# Reshaping an antibody against a fruit fly YTH domain

The target is the YTH domain of YTH domain-containing protein 1 from Drosophila melanogaster.

Target sequence: TRFFLIKSNNSDNVQLSKNKSVWATLPQNDANLNQAFKEARNVLLIFSVNESGKFAGFARMAAPSRRDIPQVAWVLPPSISPKALGGVIELDWICRKELSFNATLHLHNTWNEGKPVKIGRDGQEIEPKIGGELCRLF

Starting antibody Fv, numbered sequentially along each chain: VH: QVQLVQSGAEVKKPGASVKVSCKASGYTLTDDYINWMRQAPGQGLEWMGWINALDGETKYADKFQGRVTFTLDTSISTAYMELSRLRSDDTAVYYCAREDNQYGIDLYWGQGTLVTVSS VL: DVVMTQSPLSLPVTLGQPASISCRSSQSLVDSKGQIVFHWYLQKPGQSPQLLIYKNFILASGVPDRFSGSGSGTDFTLKISRVEAEDVGVYYCMQDLDDLQTFGQGTKLEIK

Predicted structure:
Amino acid sequence: TRFFLIKSNNSDNVQLSKNKSVWATLPQNDANLNQAFKEARNVLLIFSVNESGKFAGFARMAAPSRRDIPQVAWVLPPSISPKALGGVIELDWICRKELSFNATLHLHNTWNEGKPVKIGRDGQEIEPKIGGELCRLF
Amino acid sequence: QVQLVQSGAEVKKPGASVKVSCKASGYTLTDDYINWMRQAPGQGLEWMGWINALDGETKYADKFQGRVTFTLDTSISTAYMELSRLRSDDTAVYYCAREDNQYGIDLYWGQGTLVTVSS
Amino acid sequence: DVVMTQSPLSLPVTLGQPASISCRSSQSLVDSKGQIVFHWYLQKPGQSPQLLIYKNFILASGVPDRFSGSGSGTDFTLKISRVEAEDVGVYYCMQDLDDLQTFGQGTKLEIK
């Protein structure tokens, strides 16, 4: 199983994801996740909303991203065009509960210079042992 | 609407210090980087460093190491840049910018603060 | 230390004509994950800088398609197919490899 941190600028997009069981990201992250899907039995996406101080749940990648279905009307920053997004990533949401960063301070991601697991940019891979422990804390 | 509002223009003498504030509205300073840049009159942009709002970690460009300090007051969503032992060539407009964690780029810039250093 | 070198530093252009700005880095701007960490900013007169093109290829929202970025590795080019009056300002390339930022010197675009 491989684990990736997914950052969102707002809670609306995470709620849309939970409701419609899809996600979308920039093409480089999209390509990375598709490659991980080929190489691993499971790919888990662990969500956090910027400014929330929390993880927002986690989902399993159900299939490689696809471009033959329409994007959801995501809430994007003014400078980000919907055309900049990669494909639609279908998800199986496993846990919709939030987890405070304060409960995760003992977990450090060795694949991000040993920083606390709460720290990372969108698409940061989490070392699988630590990723598994994080998912169990929810 | 994310907005960064900086403190007003300042006039300082050589050898003094200046502290520029950068107040965030429309969001809380909790998990993004705040970058600081400056621009001397008629010159280009110069990166000074960043502070990570999540853990307070700082990085300073080598040129400013030992003279600049970045701090946060998260209770009022405000970042600060303090530059000490000012010289006339520190005269510049100083900018703060929020680096977006989802997209990894400086999307939101403050309006700039002119600091003039003259005897 | 990544050094970013822009050329030209001054670019007078006739309205409606193409413009091209070059930026070279002292080292590759493709990170260990294969991502390009190179961007273009525009500072219009009297304004703060604003994002123009990120990751060299993706236009910021509201930027017309007469702007484009090309290149990879150490050599990057910004092109404007047809310069308009609103394009006046100073164009900066910027890199953020390893979370350390460096700007080019800037290219001042002016209408002749």

All structures and binding effects here are computed predictions, with nothing measured experimentally.

## The light chain loops and heavy CDR2 and CDR3

Round 1 makes light p.Ala60Ser in CDR-L2, where the alanine only grazes target Ser79. Predicted binding is essentially unchanged. The serine hydrogen bonds to the Ser79 backbone, but light Tyr54 loses contact with target Ile80, possibly offsetting the gain. Alanine stays.

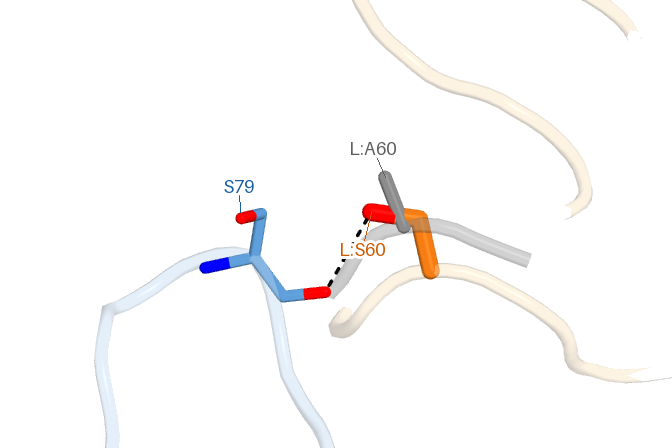
Light p.Ala60Ser beside target Ser79, with the old side chain gray, the new one orange and the target blue. Throughout, dashed lines are the polar contacts of just the one model drawn; the text counts only contacts that most of the models share.

Round 2 combines heavy p.Gly104Asp in CDR-H3 with light p.Ala60Thr and, in CDR-L3, light p.Asp99Trp. Gly104 brushes target Arg121, Ala60 brushes target Ser79, and Asp99 forms a salt bridge with Arg121. The trio is predicted to leave binding about the same and is dropped. Asp104 hydrogen bonds to target Gln28, Thr60 remains marginal, and Trp99 lies against Arg121. Trading a charge pair for these contacts may be an even exchange.

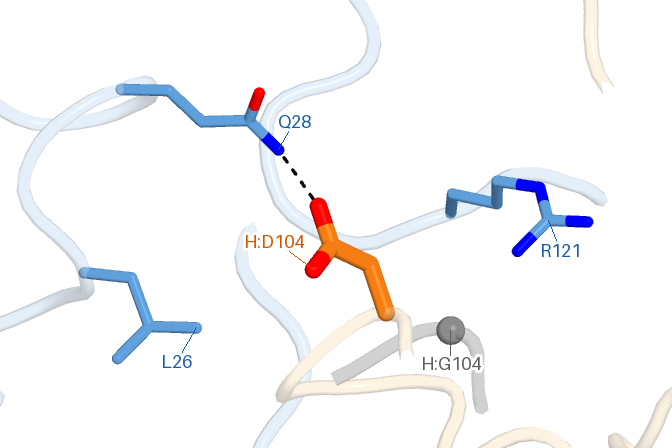
Heavy p.Gly104Asp with target Leu26, Gln28 and Arg121.

Round 3 brings heavy p.Glu57Asp in CDR-H2 together with light p.Lys33Arg and p.Gln35Ile in CDR-L1. Glu57 and Lys33 hardly reach target Lys115 and Gln124, respectively, while Gln35 rests on target Gln28 and hydrogen bonds to target Asn29. The set is predicted to strengthen binding, making this the best design so far.

Asp57 forms a salt bridge with Lys115, Arg33 skims target Asn29 and Asn32, and Ile35 keeps the Gln28 contact without the hydrogen bond. Better charge pairing or nonpolar packing could be responsible, but the substitutions cannot be credited separately.

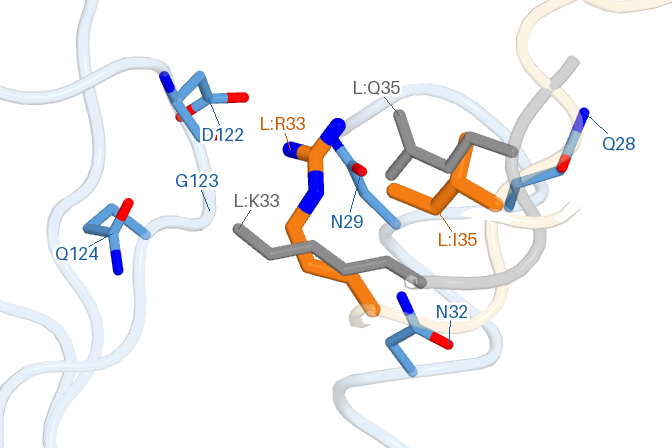
Light p.Gln35Ile and p.Lys33Arg with target Gln28, Asn29, Asn32, Asp122, Gly123 and Gln124.

Round 4 pairs heavy p.Gly104Asn with light p.Ile58Leu in CDR-L2. The glycine sits at the edge of target Arg121, and the isoleucine contacts target Pro27 and Ala84. Together they are predicted to boost binding, and both are carried forward.

Asn104 now packs against Arg121, while Leu58 adds target Leu26 to the existing contacts. Asparagine may fill space that glycine leaves empty, and leucine, branching farther from the backbone, may fit the hydrophobic patch better. Either or both could matter.

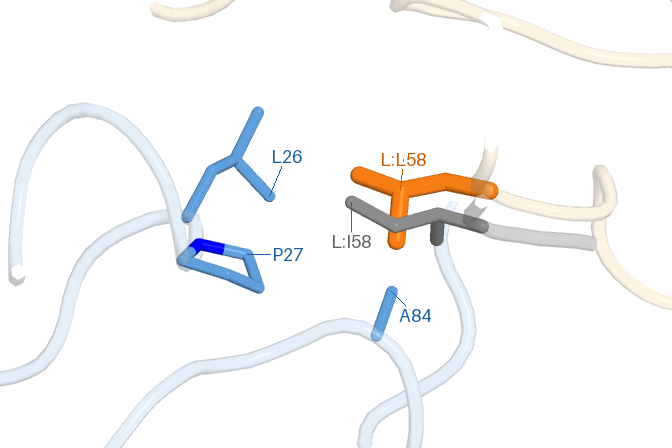
Light p.Ile58Leu with target Leu26, Pro27 and Ala84.

Round 5 tries light p.Leu100Arg, at a CDR-L3 position with no lasting target contact. The prediction shows no real change in binding, so leucine remains. Arginine finds no steady partner either, which probably explains why its charge adds nothing.

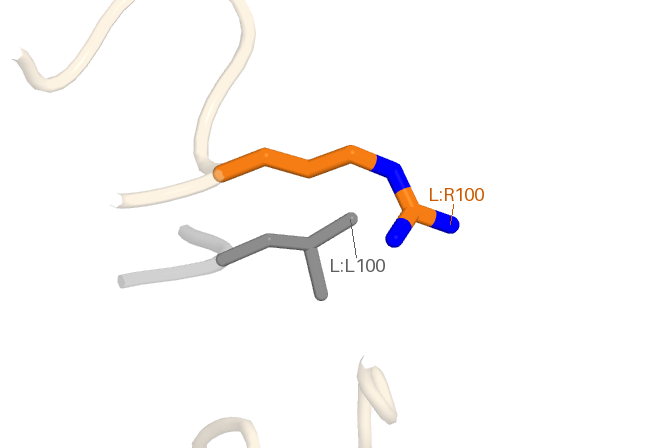
Light p.Leu100Arg, with no target residue near enough to draw.

Round 6 makes light p.Ser61Leu in CDR-L2. The serine hydrogen bonds to the backbones of target Pro78 and Ser79 and lies against target Ser79 and Ser81. Predicted binding holds level, and serine is retained. Leucine preserves the backbone-to-backbone bond with Ser79 but replaces the Pro78 bond with packing, apparently a fair trade.

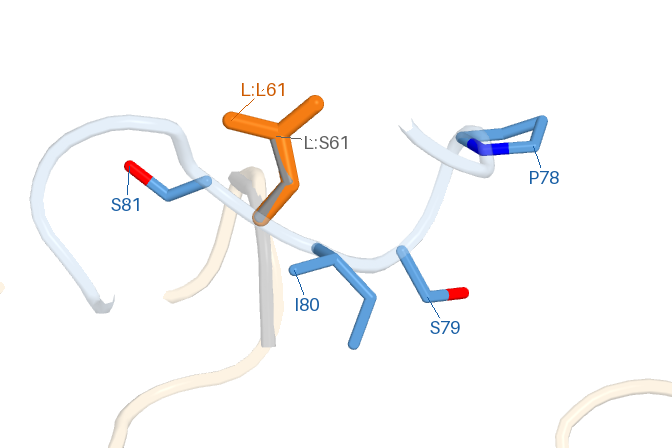
Light p.Ser61Leu with target Pro78, Ser79, Ile80 and Ser81.

## Heavy CDR2 and the contacts near target Gln28 and Arg121

Round 7 combines heavy p.Leu54Gly in CDR-H2, heavy p.Ile105Val in CDR-H3 and light p.Ile35Asn. Leu54 leans on target Phe101 and Lys118, Ile105 just reaches target Ile80, and Ile35 covers target Gln28 and Asn29. Binding is predicted to stay much the same, and the combination is set aside. Gly54 keeps only glancing contacts, Val105 has no steady ones, and Asn35 packs against Gln28 alone. Opposing effects could be hidden in the total.

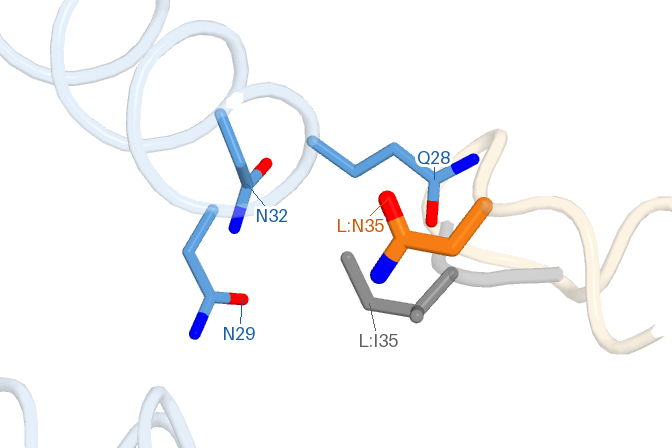
Light p.Ile35Asn with target Gln28, Asn29 and Asn32.

In round 8, light p.Asp99Gly removes a side chain that pairs with target Arg121. This has little effect on predicted binding, and aspartate stays. Glycine scarcely meets Arg121, suggesting that the salt bridge is dispensable, perhaps because pairing charges also means stripping water from them.

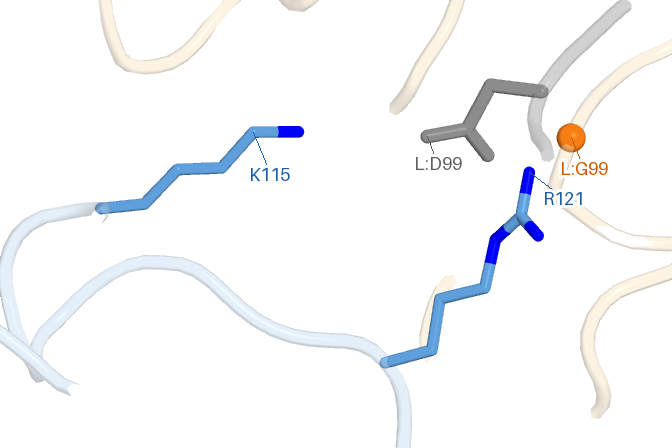
Light p.Asp99Gly with target Lys115 and Arg121.

Round 9 takes heavy p.Leu54Gly alone, removing the leucine that rests on target Phe101 and Lys118. It is predicted to strengthen binding slightly and joins the best design so far. Glycine makes no stable target contact, so the contacts do not explain the gain. Extra backbone freedom in the loop is one possibility.

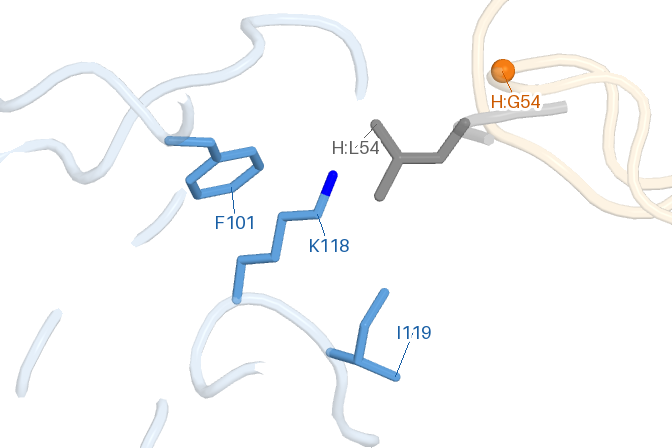
Heavy p.Leu54Gly with target Phe101, Lys118 and Ile119.

Round 10 couples heavy p.Leu29Phe in CDR-H1 with heavy p.Ile105Val. Neither original residue consistently touches the target in the best design so far. The pair is predicted to diminish binding and is discarded. Neither replacement engages the target, so the effect is probably indirect, through the packing that supports the loops.

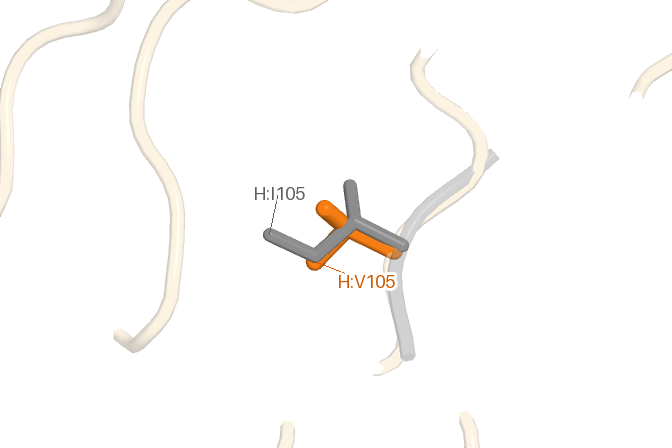
Heavy p.Ile105Val, with no target residue close enough to show.

## Light CDR1, light CDR3 and heavy CDR1

Round 11 joins light p.Ile35Asn and p.Asp99Gly, replacing the isoleucine against target Gln28 and Asn29 and the aspartate paired with target Arg121. A slight weakening of binding is predicted, so neither is kept. Asn35 contacts Gln28 and hydrogen bonds to target Asn29 and Asn32, while Gly99 gives up the salt bridge. The new bonds may not repay the lost contacts, since polar groups already bond well with water.

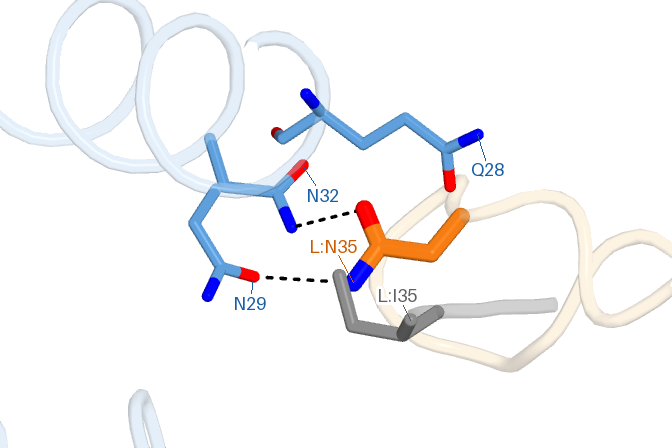
Light p.Ile35Asn alongside target Gln28, Asn29 and Asn32.

Round 12 makes light p.Asp98Asn in CDR-L3, where the aspartate lies near the similarly negative target Glu113. The substitution is predicted to weaken binding, and aspartate remains. Asn98 has no steady target partner. Elsewhere, heavy Asn101 loses its hold on target Asn50, and heavy Gln102 loses its bond to the target Lys7 backbone. That disturbance of CDR-H3 may outweigh any relief from repulsion.

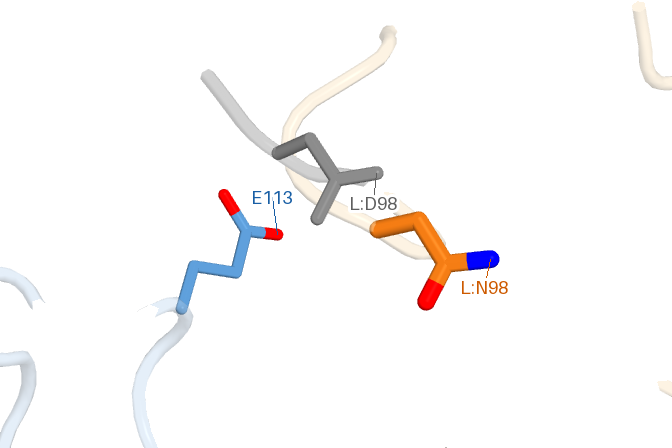
Light p.Asp98Asn with target Glu113.

Round 13 introduces light p.Arg33Asn and p.Ile35Gln. By now Arg33 lies along target Arg121, Gly123 and Gln124, despite sharing a positive charge with Arg121. It also hydrogen bonds to the target Asp122 backbone and, through its own backbone, to target Asn32. Ile35 sits against target Gln28 and Asn29.

These changes are predicted to diminish binding and are left behind. Asn33 makes only faint contacts, while Gln35 touches Gln28 and regains its Asn29 bond. Losing the arginine's reach is a plausible cause, though position 35 and lost CDR-H3 contacts may contribute too.

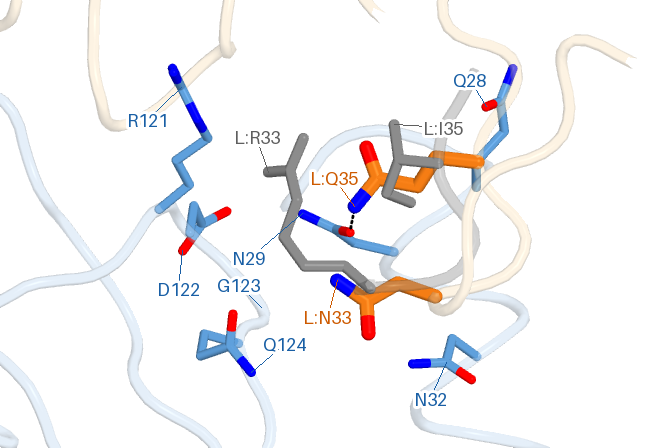
Light p.Arg33Asn and p.Ile35Gln with target Gln28, Asn29, Asn32, Arg121, Asp122, Gly123 and Gln124.

Round 14 tests heavy p.Leu29Phe by itself, at a leucine with no persistent target contact. Predicted binding barely moves, and leucine stays. Phenylalanine also remains clear of the target. This points to heavy p.Ile105Val, alone or in combination with it, as the liability in round 10. Other substitutions may have masked such a cost in round 7.

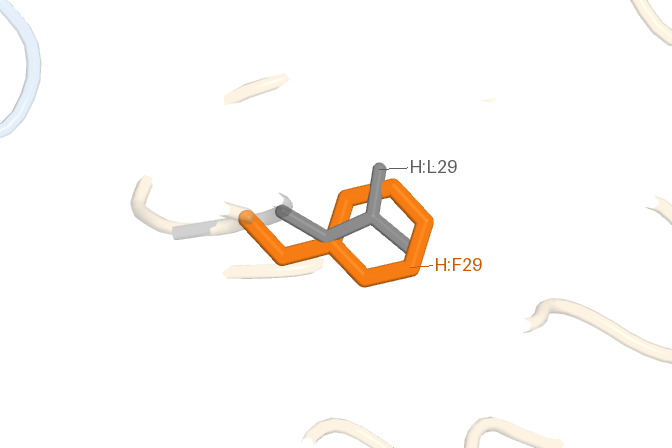
Heavy p.Leu29Phe, with no target residue within drawing range.

Round 15 combines light p.Ile35Gln and p.Asp99Gly, again altering the packing against target Gln28 and Asn29 and the salt bridge to target Arg121. The pair is predicted to weaken binding and is not adopted. Gln35 contacts Gln28 and bonds to Asn29, Gly99 only brushes Arg121, and heavy Asn101 lets go of target Asn50. Because p.Asp99Gly alone is neutral in an earlier design, suspicion falls on the loss of isoleucine, although a joint effect remains possible.

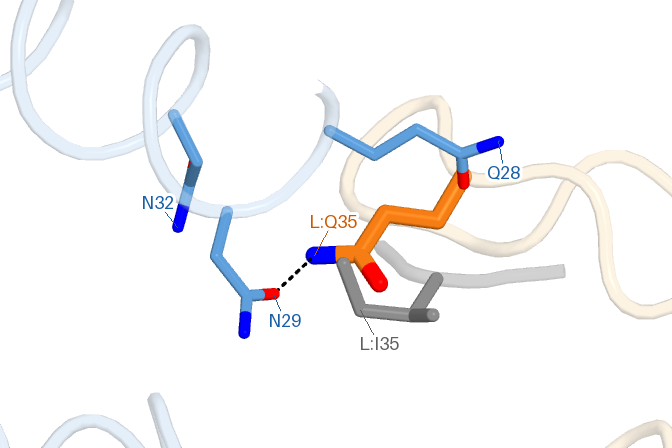
Light p.Ile35Gln with target Gln28, Asn29 and Asn32.

## The whole interface

The best design overall comes from round 9. It carries heavy p.Leu54Gly, p.Glu57Asp and p.Gly104Asn with light p.Lys33Arg, p.Gln35Ile and p.Ile58Leu. Together they are predicted to strengthen binding greatly over the start, and the interface is modelled with confidence.

Final design: VH: QVQLVQSGAEVKKPGASVKVSCKASGYTLTDDYINWMRQAPGQGLEWMGWINAGDGDTKYADKFQGRVTFTLDTSISTAYMELSRLRSDDTAVYYCAREDNQYNIDLYWGQGTLVTVSS VL: DVVMTQSPLSLPVTLGQPASISCRSSQSLVDSRGIIVFHWYLQKPGQSPQLLIYKNFLLASGVPDRFSGSGSGTDFTLKISRVEAEDVGVYYCMQDLDDLQTFGQGTKLEIK

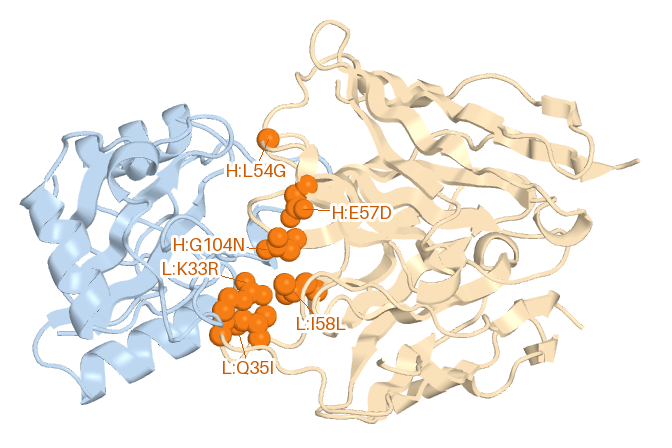
The final complex, with the target pale blue, the antibody pale orange and the side chains that differ from the start as orange spheres.

The predictions favor a binder whose CDR-H3 offers both polar and hydrophobic side chains. Heavy Asp100, Asn101 and Gln102 hydrogen bond around target Lys7, Asn9 and Asn50, while heavy Tyr103 covers target Leu26, Pro77 and Ile80. Heavy Arg98 pairs with target Glu51, and light Asp96 with target Arg121. These positions are never varied, so their importance is inferred from contacts.

Among the varied positions, the favored pattern is a long arginine at light 33, nonpolar isoleucine at light 35, leucine at light 58 and asparagine at heavy 104, though each arrives alongside other substitutions. Glycine at heavy 54 brings a small predicted gain of its own. The role of heavy Asp57 is less clear, as its salt bridge is absent from the final model.

Light positions 60, 61, 99 and 100 tolerate the single substitutions tried, without benefit. The predictions argue against neutralizing light Asp98 to asparagine and, more tentatively, against shortening light Arg33, placing an amide at light 35 or trimming heavy Ile105. They tend to favor close packing and an undisturbed CDR-H3 over simply adding hydrogen bonds or removing like charges.